# Shaping a minibinder against a phage connector protein

The target is a phage gp6-like head-tail connector protein from bacteria, possibly a single domain of it. Its binding site is a largely helical surface where hydrophobic side chains lie among polar and charged ones.

Target sequence: MSTISVEDVKEALRVTHSRDDALLQRLTDGAENEAMRFMNRTQLPTLPQDYPPLRDSDGNLVSEAVPSSEDAVAPDVVTAVFLLVQALYEAATPDDIAKLRGCAETILMPYRVGLGV

Starting minibinder, 94 residues: SEAEELREVLREYFPGVAKRYDEIVESPGDRELAERVKQLEKLLEMPGLKFKHEDLYYALLRILGVPPKEALKIAKELEEKLKEYREKRKKEEQ

Modelled complex:
Amino acid sequence: MSTISVEDVKEALRVTHSRDDALLQRLTDGAENEAMRFMNRTQLPTLPQDYPPLRDSDGNLVSEAVPSSEDAVAPDVVTAVFLLVQALYEAATPDDIAKLRGCAETILMPYRVGLGV
Amino acid sequence: SEAEELREVLREYFPGVAKRYDEIVESPGDRELAERVKQLEKLLEMPGLKFKHEDLYYALLRILGVPPKEALKIAKELEEKLKEYREKRKKEEQ
Repeated sequence: MSTISVEDVKEALRVTHSRDDALLQRLTDGAENEAMRFMNRTQLPTLPQDYPPLRDSDGNLVSEAVPSSEDAVAPDVVTAVFLLVQALYEAATPDDIAKLRGCAETILMPYRVGLGV
Repeated sequence: SEAEELREVLREYFPGVAKRYDEIVESPGDRELAERVKQLEKLLEMPGLKFKHEDLYYALLRILGVPPKEALKIAKELEEKLKEYREKRKKEEQ
């Protein structure tokens, strides 16, 4: 199962039909796994979600700070996965594939863990 | 080029980020980081690219060391400022 939806992938790649949904699902699953292996992670990184307390115009507390109940994949990691999917789905040349993969790795590099040396 | 326009807008509106960008691109001591920034610049010029440039600006800002909330904010502002920059350039050419 992918964390990133096929609908989001279709929007990013500007696919307007449904003929390739099963293919895109498989490519997205593969791209997420490739990204996780590159980062040495078992999950895609998420953003910490700290929402500040809501106050009315008088300064009265209306709502407590919302704990991080909505973990979302970091936006740059999502972009990296989209680049990998484009490389697999649409890239016309080996040079284009290399550019897309290289850029995805560049984006993912700061998220790498467990370099254990 | 789009990378040059981006650096000019950064210098005007986000000079701390622009300084960091210049240090990375021009520093011989961290060639790997400089090459990765250049890969993102080349991707901005790729004609088959499907994604919003805002998404790539966010990724670039994170590589430059900008924290996530700031990077989201700056990436959105960059898209607006680059539109304005390009419109000004077109008017000057007419």

Nothing here was measured; all structures and outcomes are computed predictions.

Binder helix 3 lays Arg36, Gln39, Leu40 and Leu43 along the target helix bearing Gly102, Cys103, Thr106 and Ile107. The following binder loop, including Lys50 and Phe51, reaches target Leu13, Gln86 and Glu90, while helices 4 and 5 extend to target Pro75 and Leu47. Each mutant is compared with the parent sequence, the best design so far, and its mutations carry forward only if it improves on that parent.

## 1. L43F/Y58H

With L43F/Y58H, the modelled interface deteriorates. In the parent, Leu43 rests against target Leu83 and Cys103, and Tyr58 against target Pro75 and Asp76. The mutant cannot be placed reliably, so crowding by the larger phenylalanine is only a possibility.

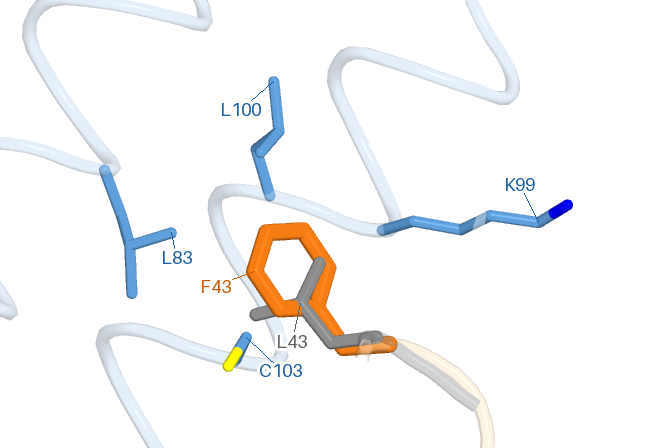
L43F, with the old side chain gray, the new one orange, and target Leu83, Lys99, Leu100 and Cys103 blue. Only one of the repeated predictions is pictured each time, with dashes for its possible hydrogen bonds; the text goes by what most predictions agree on, which may be fewer bonds.

## 2. D55N/R62I

The modelled interface deteriorates under D55N/R62I. On binder helix 4, Asp55 only grazes target Thr79, and Arg62 target Asp76 and Tyr111. Both charges are removed, but such faint contacts do not explain the result.

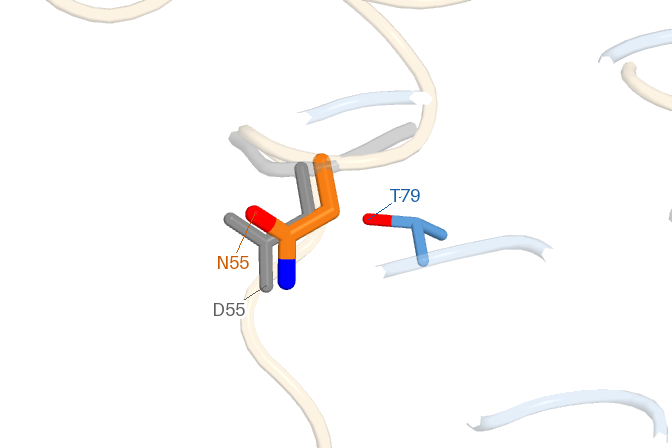
D55N beside target Thr79, overlaid on the parent's pose.

## 3. L40A/L49R/D55E

L40A/L49R/D55E makes the modelled interface deteriorate sharply. The parent's Leu40 covers target Cys103 and Ile107, whereas its Leu49 and Asp55 are marginal. Alanine may forfeit leucine's fit, but no mutation is isolated and the new pose is uncertain.

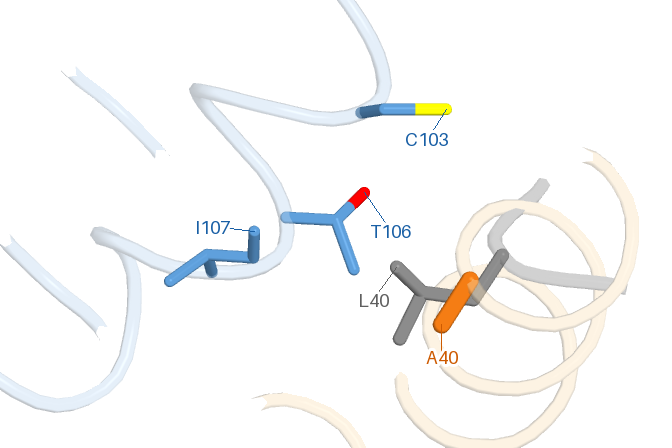
L40A with target Cys103, Thr106 and Ile107.

## 4. E32Y/L49N/K50Y

A large deterioration of the modelled interface follows E32Y/L49N/K50Y. Binder Glu32 and Leu49 hardly reach the target, but Lys50 forms a salt bridge with target Glu90 and a backbone hydrogen bond with target Arg14. No dependable pose emerges; losing that charge pair is a plausible contributor.

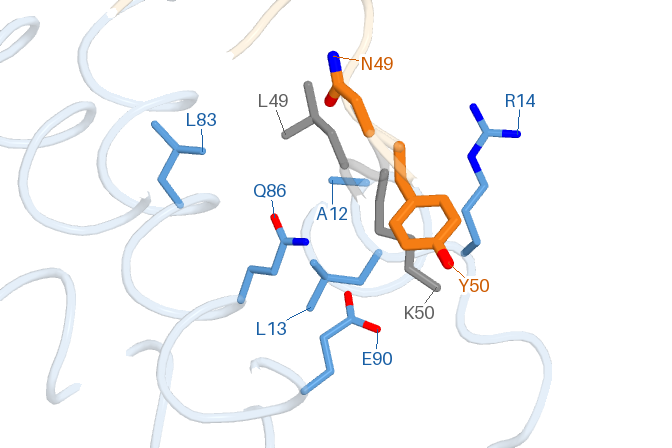
K50Y and L49N near target Leu13, Arg14, Gln86 and Glu90.

## 5. Q39K/R62L

Given Q39K/R62L, the modelled interface deteriorates. Binder Gln39 originally lies over target Gly102, with binder Arg62 at the fringe. The new contacts are unresolved, and neither mutation can be blamed alone.

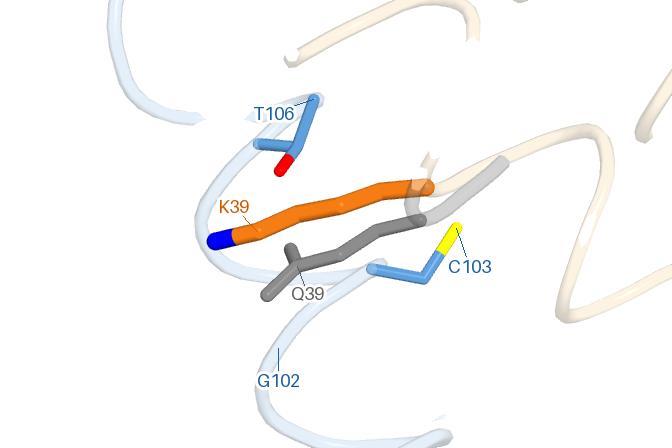
Q39K with target Gly102, Cys103 and Thr106.

## 6. R36H/L43I/A59M

The modelled interface deteriorates markedly with R36H/L43I/A59M. Three contact points change together: binder Arg36 on target Thr106, Leu43 on target Leu83 and Cys103, and Ala59 on target Ile107. Methionine may be too long for alanine's place, though no reliable pose confirms this.

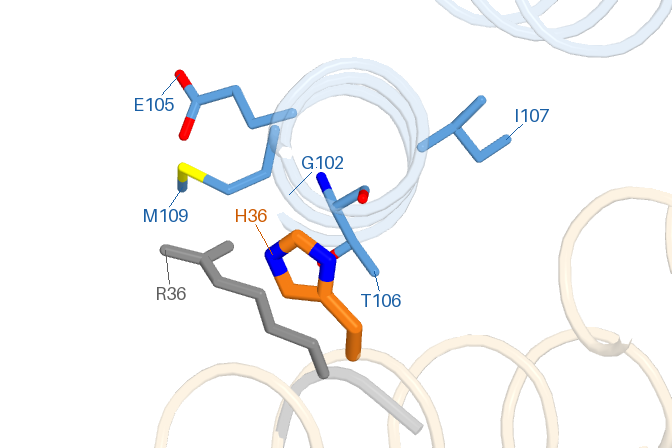
R36H overlaid on the parent's pose, near target Glu105, Thr106 and Met109.

## 7. M46N/Y58H

M46N/Y58H causes the modelled interface to deteriorate. Met46, in the binder loop, leans on target Asp96 and Leu100. Short, polar asparagine probably suits that leucine less well, but Y58H recurs and the mutant's placement is doubtful.

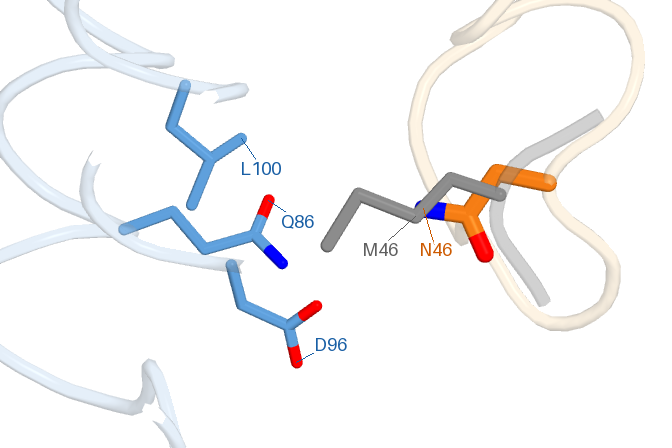
M46N superposed on the parent's pose, with target Gln86, Asp96 and Leu100.

## 8. M46I/L49E

Under M46I/L49E, the modelled interface deteriorates. The binder loop gains a branched residue where methionine meets target Leu100, and a charge where leucine skims target Leu83. Either could disturb this nonpolar patch, but the new geometry is unclear.

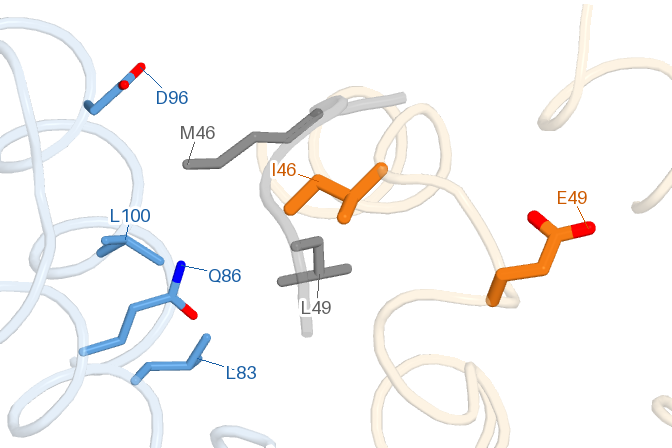
M46I and L49E overlaid on the parent's pose, with target Leu83, Gln86, Asp96 and Leu100.

## 9. L40W/P68G

The pair L40W/P68G brings a deterioration of the modelled interface. Tryptophan may fit poorly against target Cys103 and Ile107, while glycine removes the helix 5 proline ring that meets target Leu47. Without a trustworthy pose, both remain inferences.

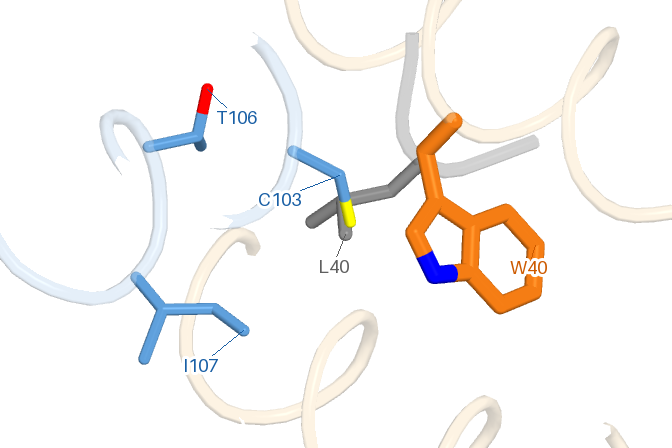
L40W beside target Cys103, Thr106 and Ile107.

## 10. E32Q/I63L

With E32Q/I63L, the modelled interface deteriorates severely. Binder Glu32 merely brushes target Met109, as binder Ile63 does target Thr106. These contacts cannot account for so large an effect from conservative mutations.

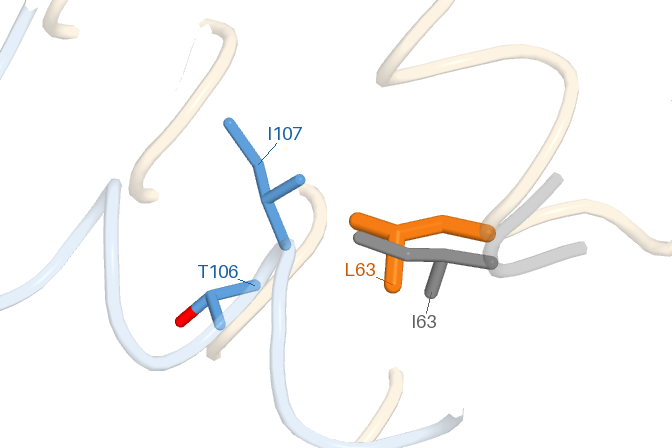
I63L near target Thr106 and Ile107.

## 11. Q39R/D55G

Q39R/D55G leaves the modelled interface essentially unchanged. Binder residue 39 shifts from target Gly102 to Thr106, and Gly55 stays peripheral. Binder Leu72 gains target Leu47 and Pro75, while Arg36 loses target Thr106 and Leu40 loses target Cys103. These changes may cancel, and the starting design remains the parent sequence.

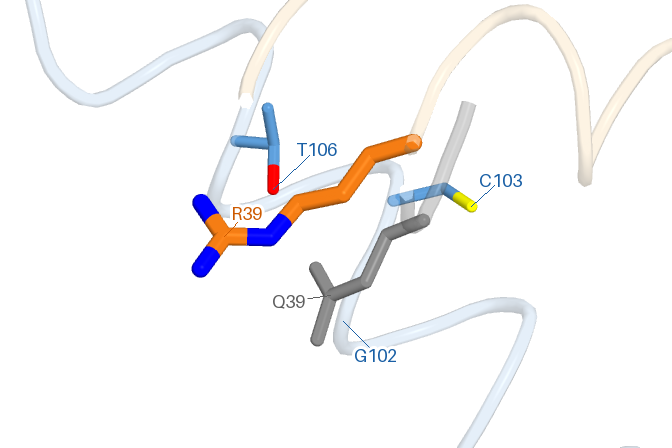
Q39R with target Gly102, Cys103 and Thr106.

## 12. E32W/Y58H

The modelled interface deteriorates with E32W/Y58H. Binder Glu32 is marginal, so suspicion falls on histidine covering target Pro75 and Asp76 less well than tyrosine. That fits all three Y58H mutants, although none isolates it or gives a firm pose.

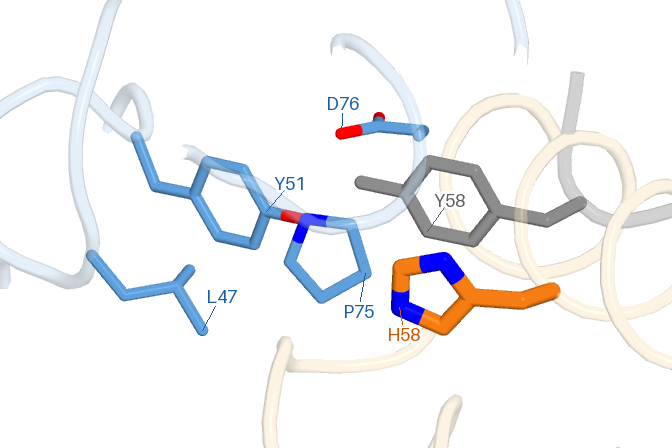
Y58H among target Leu47, Tyr51, Pro75 and Asp76.

## 13. Q39F/L40I/K50R

Q39F/L40I/K50R produces a steep deterioration in the modelled interface. The binder keeps a hydrophobic residue at 40, formerly against target Cys103, and a positive one at 50, formerly paired with target Glu90. Exact shape may matter there, or phenylalanine may crowd target Gly102; the pose is too uncertain to tell.

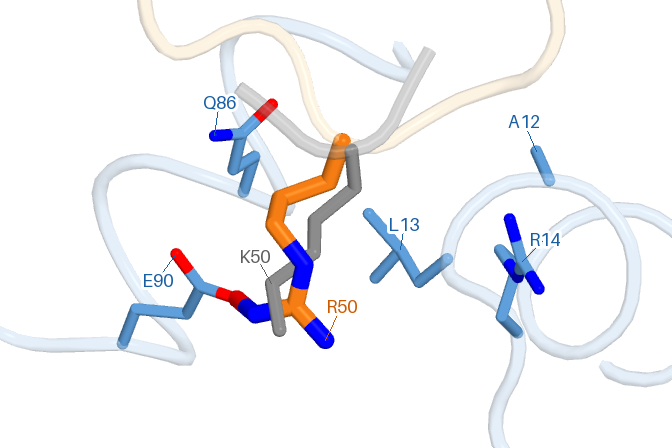
K50R near target Leu13, Arg14, Gln86 and Glu90.

## 14. L43V/M46F

With L43V/M46F, the modelled interface improves. Binder Val43 keeps target Cys103 and exchanges Leu83 for Lys99, while Phe46 holds target Asp96 and Leu100 and adds Lys99. Binder Lys50 gains a backbone hydrogen bond to target Gln86, though Leu40 loses target Ile107. A smaller residue at 43 may let helix and loop settle better. Both mutations enter the parent sequence.

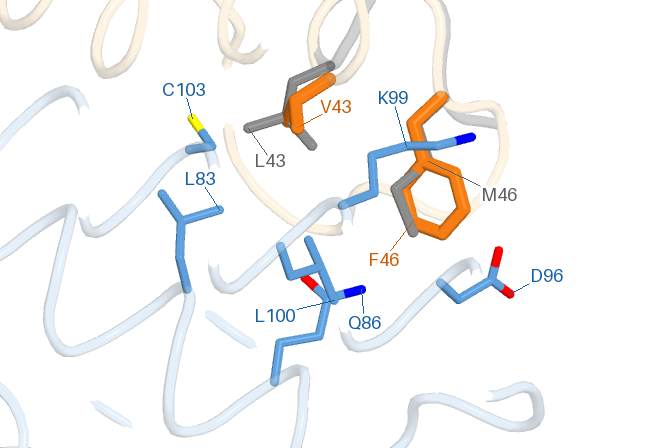
L43V and M46F with target Leu83, Asp96, Lys99, Leu100 and Cys103.

## 15. R36F/F51I

The modelled interface improves under R36F/F51I. In the current parent, Arg36 forms a salt bridge with target Glu105. Phe36 gives this up but keeps contact with target Thr106 and Met109, whose nonpolar parts may suit its ring, and retains a backbone hydrogen bond to Thr106.

Binder Ile51 keeps target Phe82 and Leu83, releases Ala12, Leu13 and Thr79, and adds Gln86. Binder Gln39 gains a hydrogen bond to target Thr106. Both mutations carry forward, their separate contributions unknown.

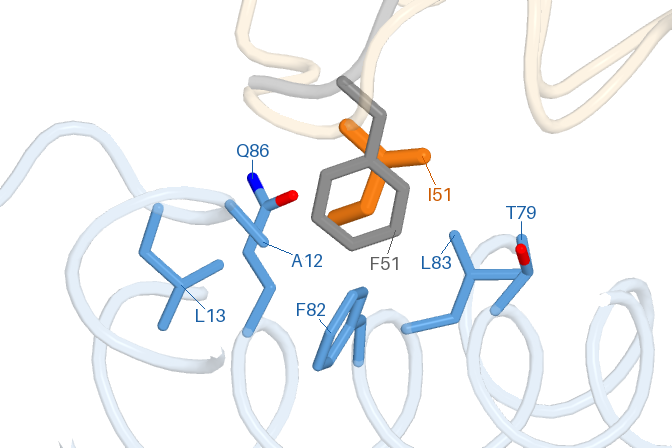
F51I among target Ala12, Leu13, Thr79, Phe82, Leu83 and Gln86.

## 16. L49Y/I63L

L49Y/I63L makes the modelled interface deteriorate. Binder Tyr49 settles against target Leu83, and residue 63 moves from target Thr106 to Pro110. Binder Phe36 and Gln39 lose their hydrogen bonds to Thr106, and Leu40 trades target Cys103 for Ile107. These losses may outweigh new contacts such as binder Ile51 with target Ala12.

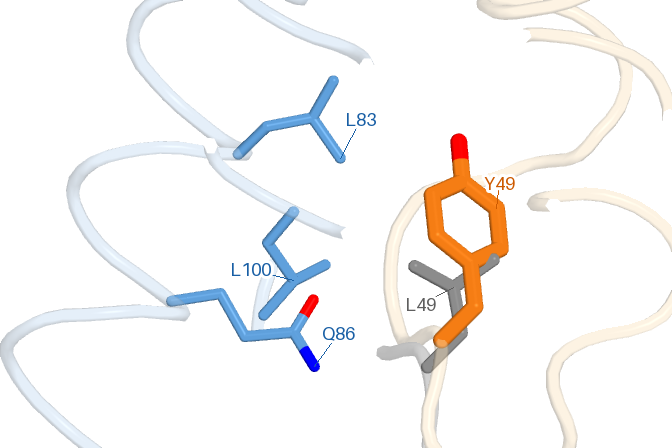
L49Y beside target Leu83, Gln86 and Leu100.

## 17. Q39K/V43A/F46M

Given Q39K/V43A/F46M, the modelled interface improves. Binder Lys39 stays over target Gly102 and replaces the hydrogen bond to target Thr106 with a salt bridge to Glu105. Binder Ala43 keeps only target Cys103, and the restored Met46 touches target Asp96, Lys99 and Leu100. Binder Phe36, Leu40 and Leu56 gain target Glu105, Thr106 and Cys103, respectively, suggesting closer seating.

All three mutations are kept. Q39K also appears in mutant 5, so its effect may depend on its neighbours or be masked there by R62L.

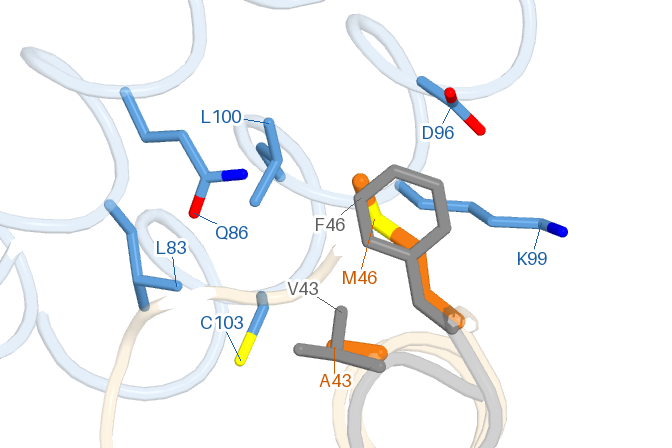
V43A and F46M with target Asp96, Lys99, Leu100 and Cys103.

## What the target favors

Mutant 17 is the best design overall. It differs from the start by R36F/Q39K/L43A/F51I, and its modelled interface is greatly improved and confidently predicted.

Final sequence: SEAEELREVLREYFPGVAKRYDEIVESPGDRELAEFVKKLEKALEMPGLKIKHEDLYYALLRILGVPPKEALKIAKELEEKLKEYREKRKKEEQ

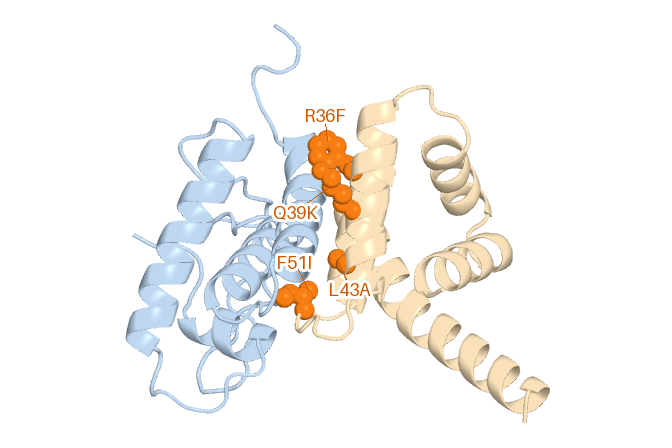
The final complex, with the target pale blue, the binder pale orange and side chains that differ from the start as orange spheres.

Because mutations always come in groups here, preferences at single positions are inferences. On binder helix 3, the predictions favor phenylalanine at 36 against target Thr106 and Met109, accompanied by lysine at 39 for target Glu105. Over target Cys103 they favor leucine at 40 and a small side chain at 43.

In the binder loop, they favor methionine or phenylalanine at 46 against target Leu100, lysine at 50 for target Glu90, and a hydrophobic residue such as isoleucine at 51 against target Phe82 and Leu83. Binder Gly48 and Lys50 add backbone hydrogen bonds to target Gln86. Beyond the loop, binder Tyr58, Ala59, Ile63 and Pro68 meet target Pro75, Ile107, Thr106 and Leu47, respectively, and binder Lys69 pairs with target Asp50.

The predictions argue against replacing binder Leu40, Lys50 or Tyr58, or adding bulk at 43. They also suggest caution at binder Leu49, Arg62 and Ile63: these look peripheral at the start, yet every mutant that alters them has a poorer modelled interface.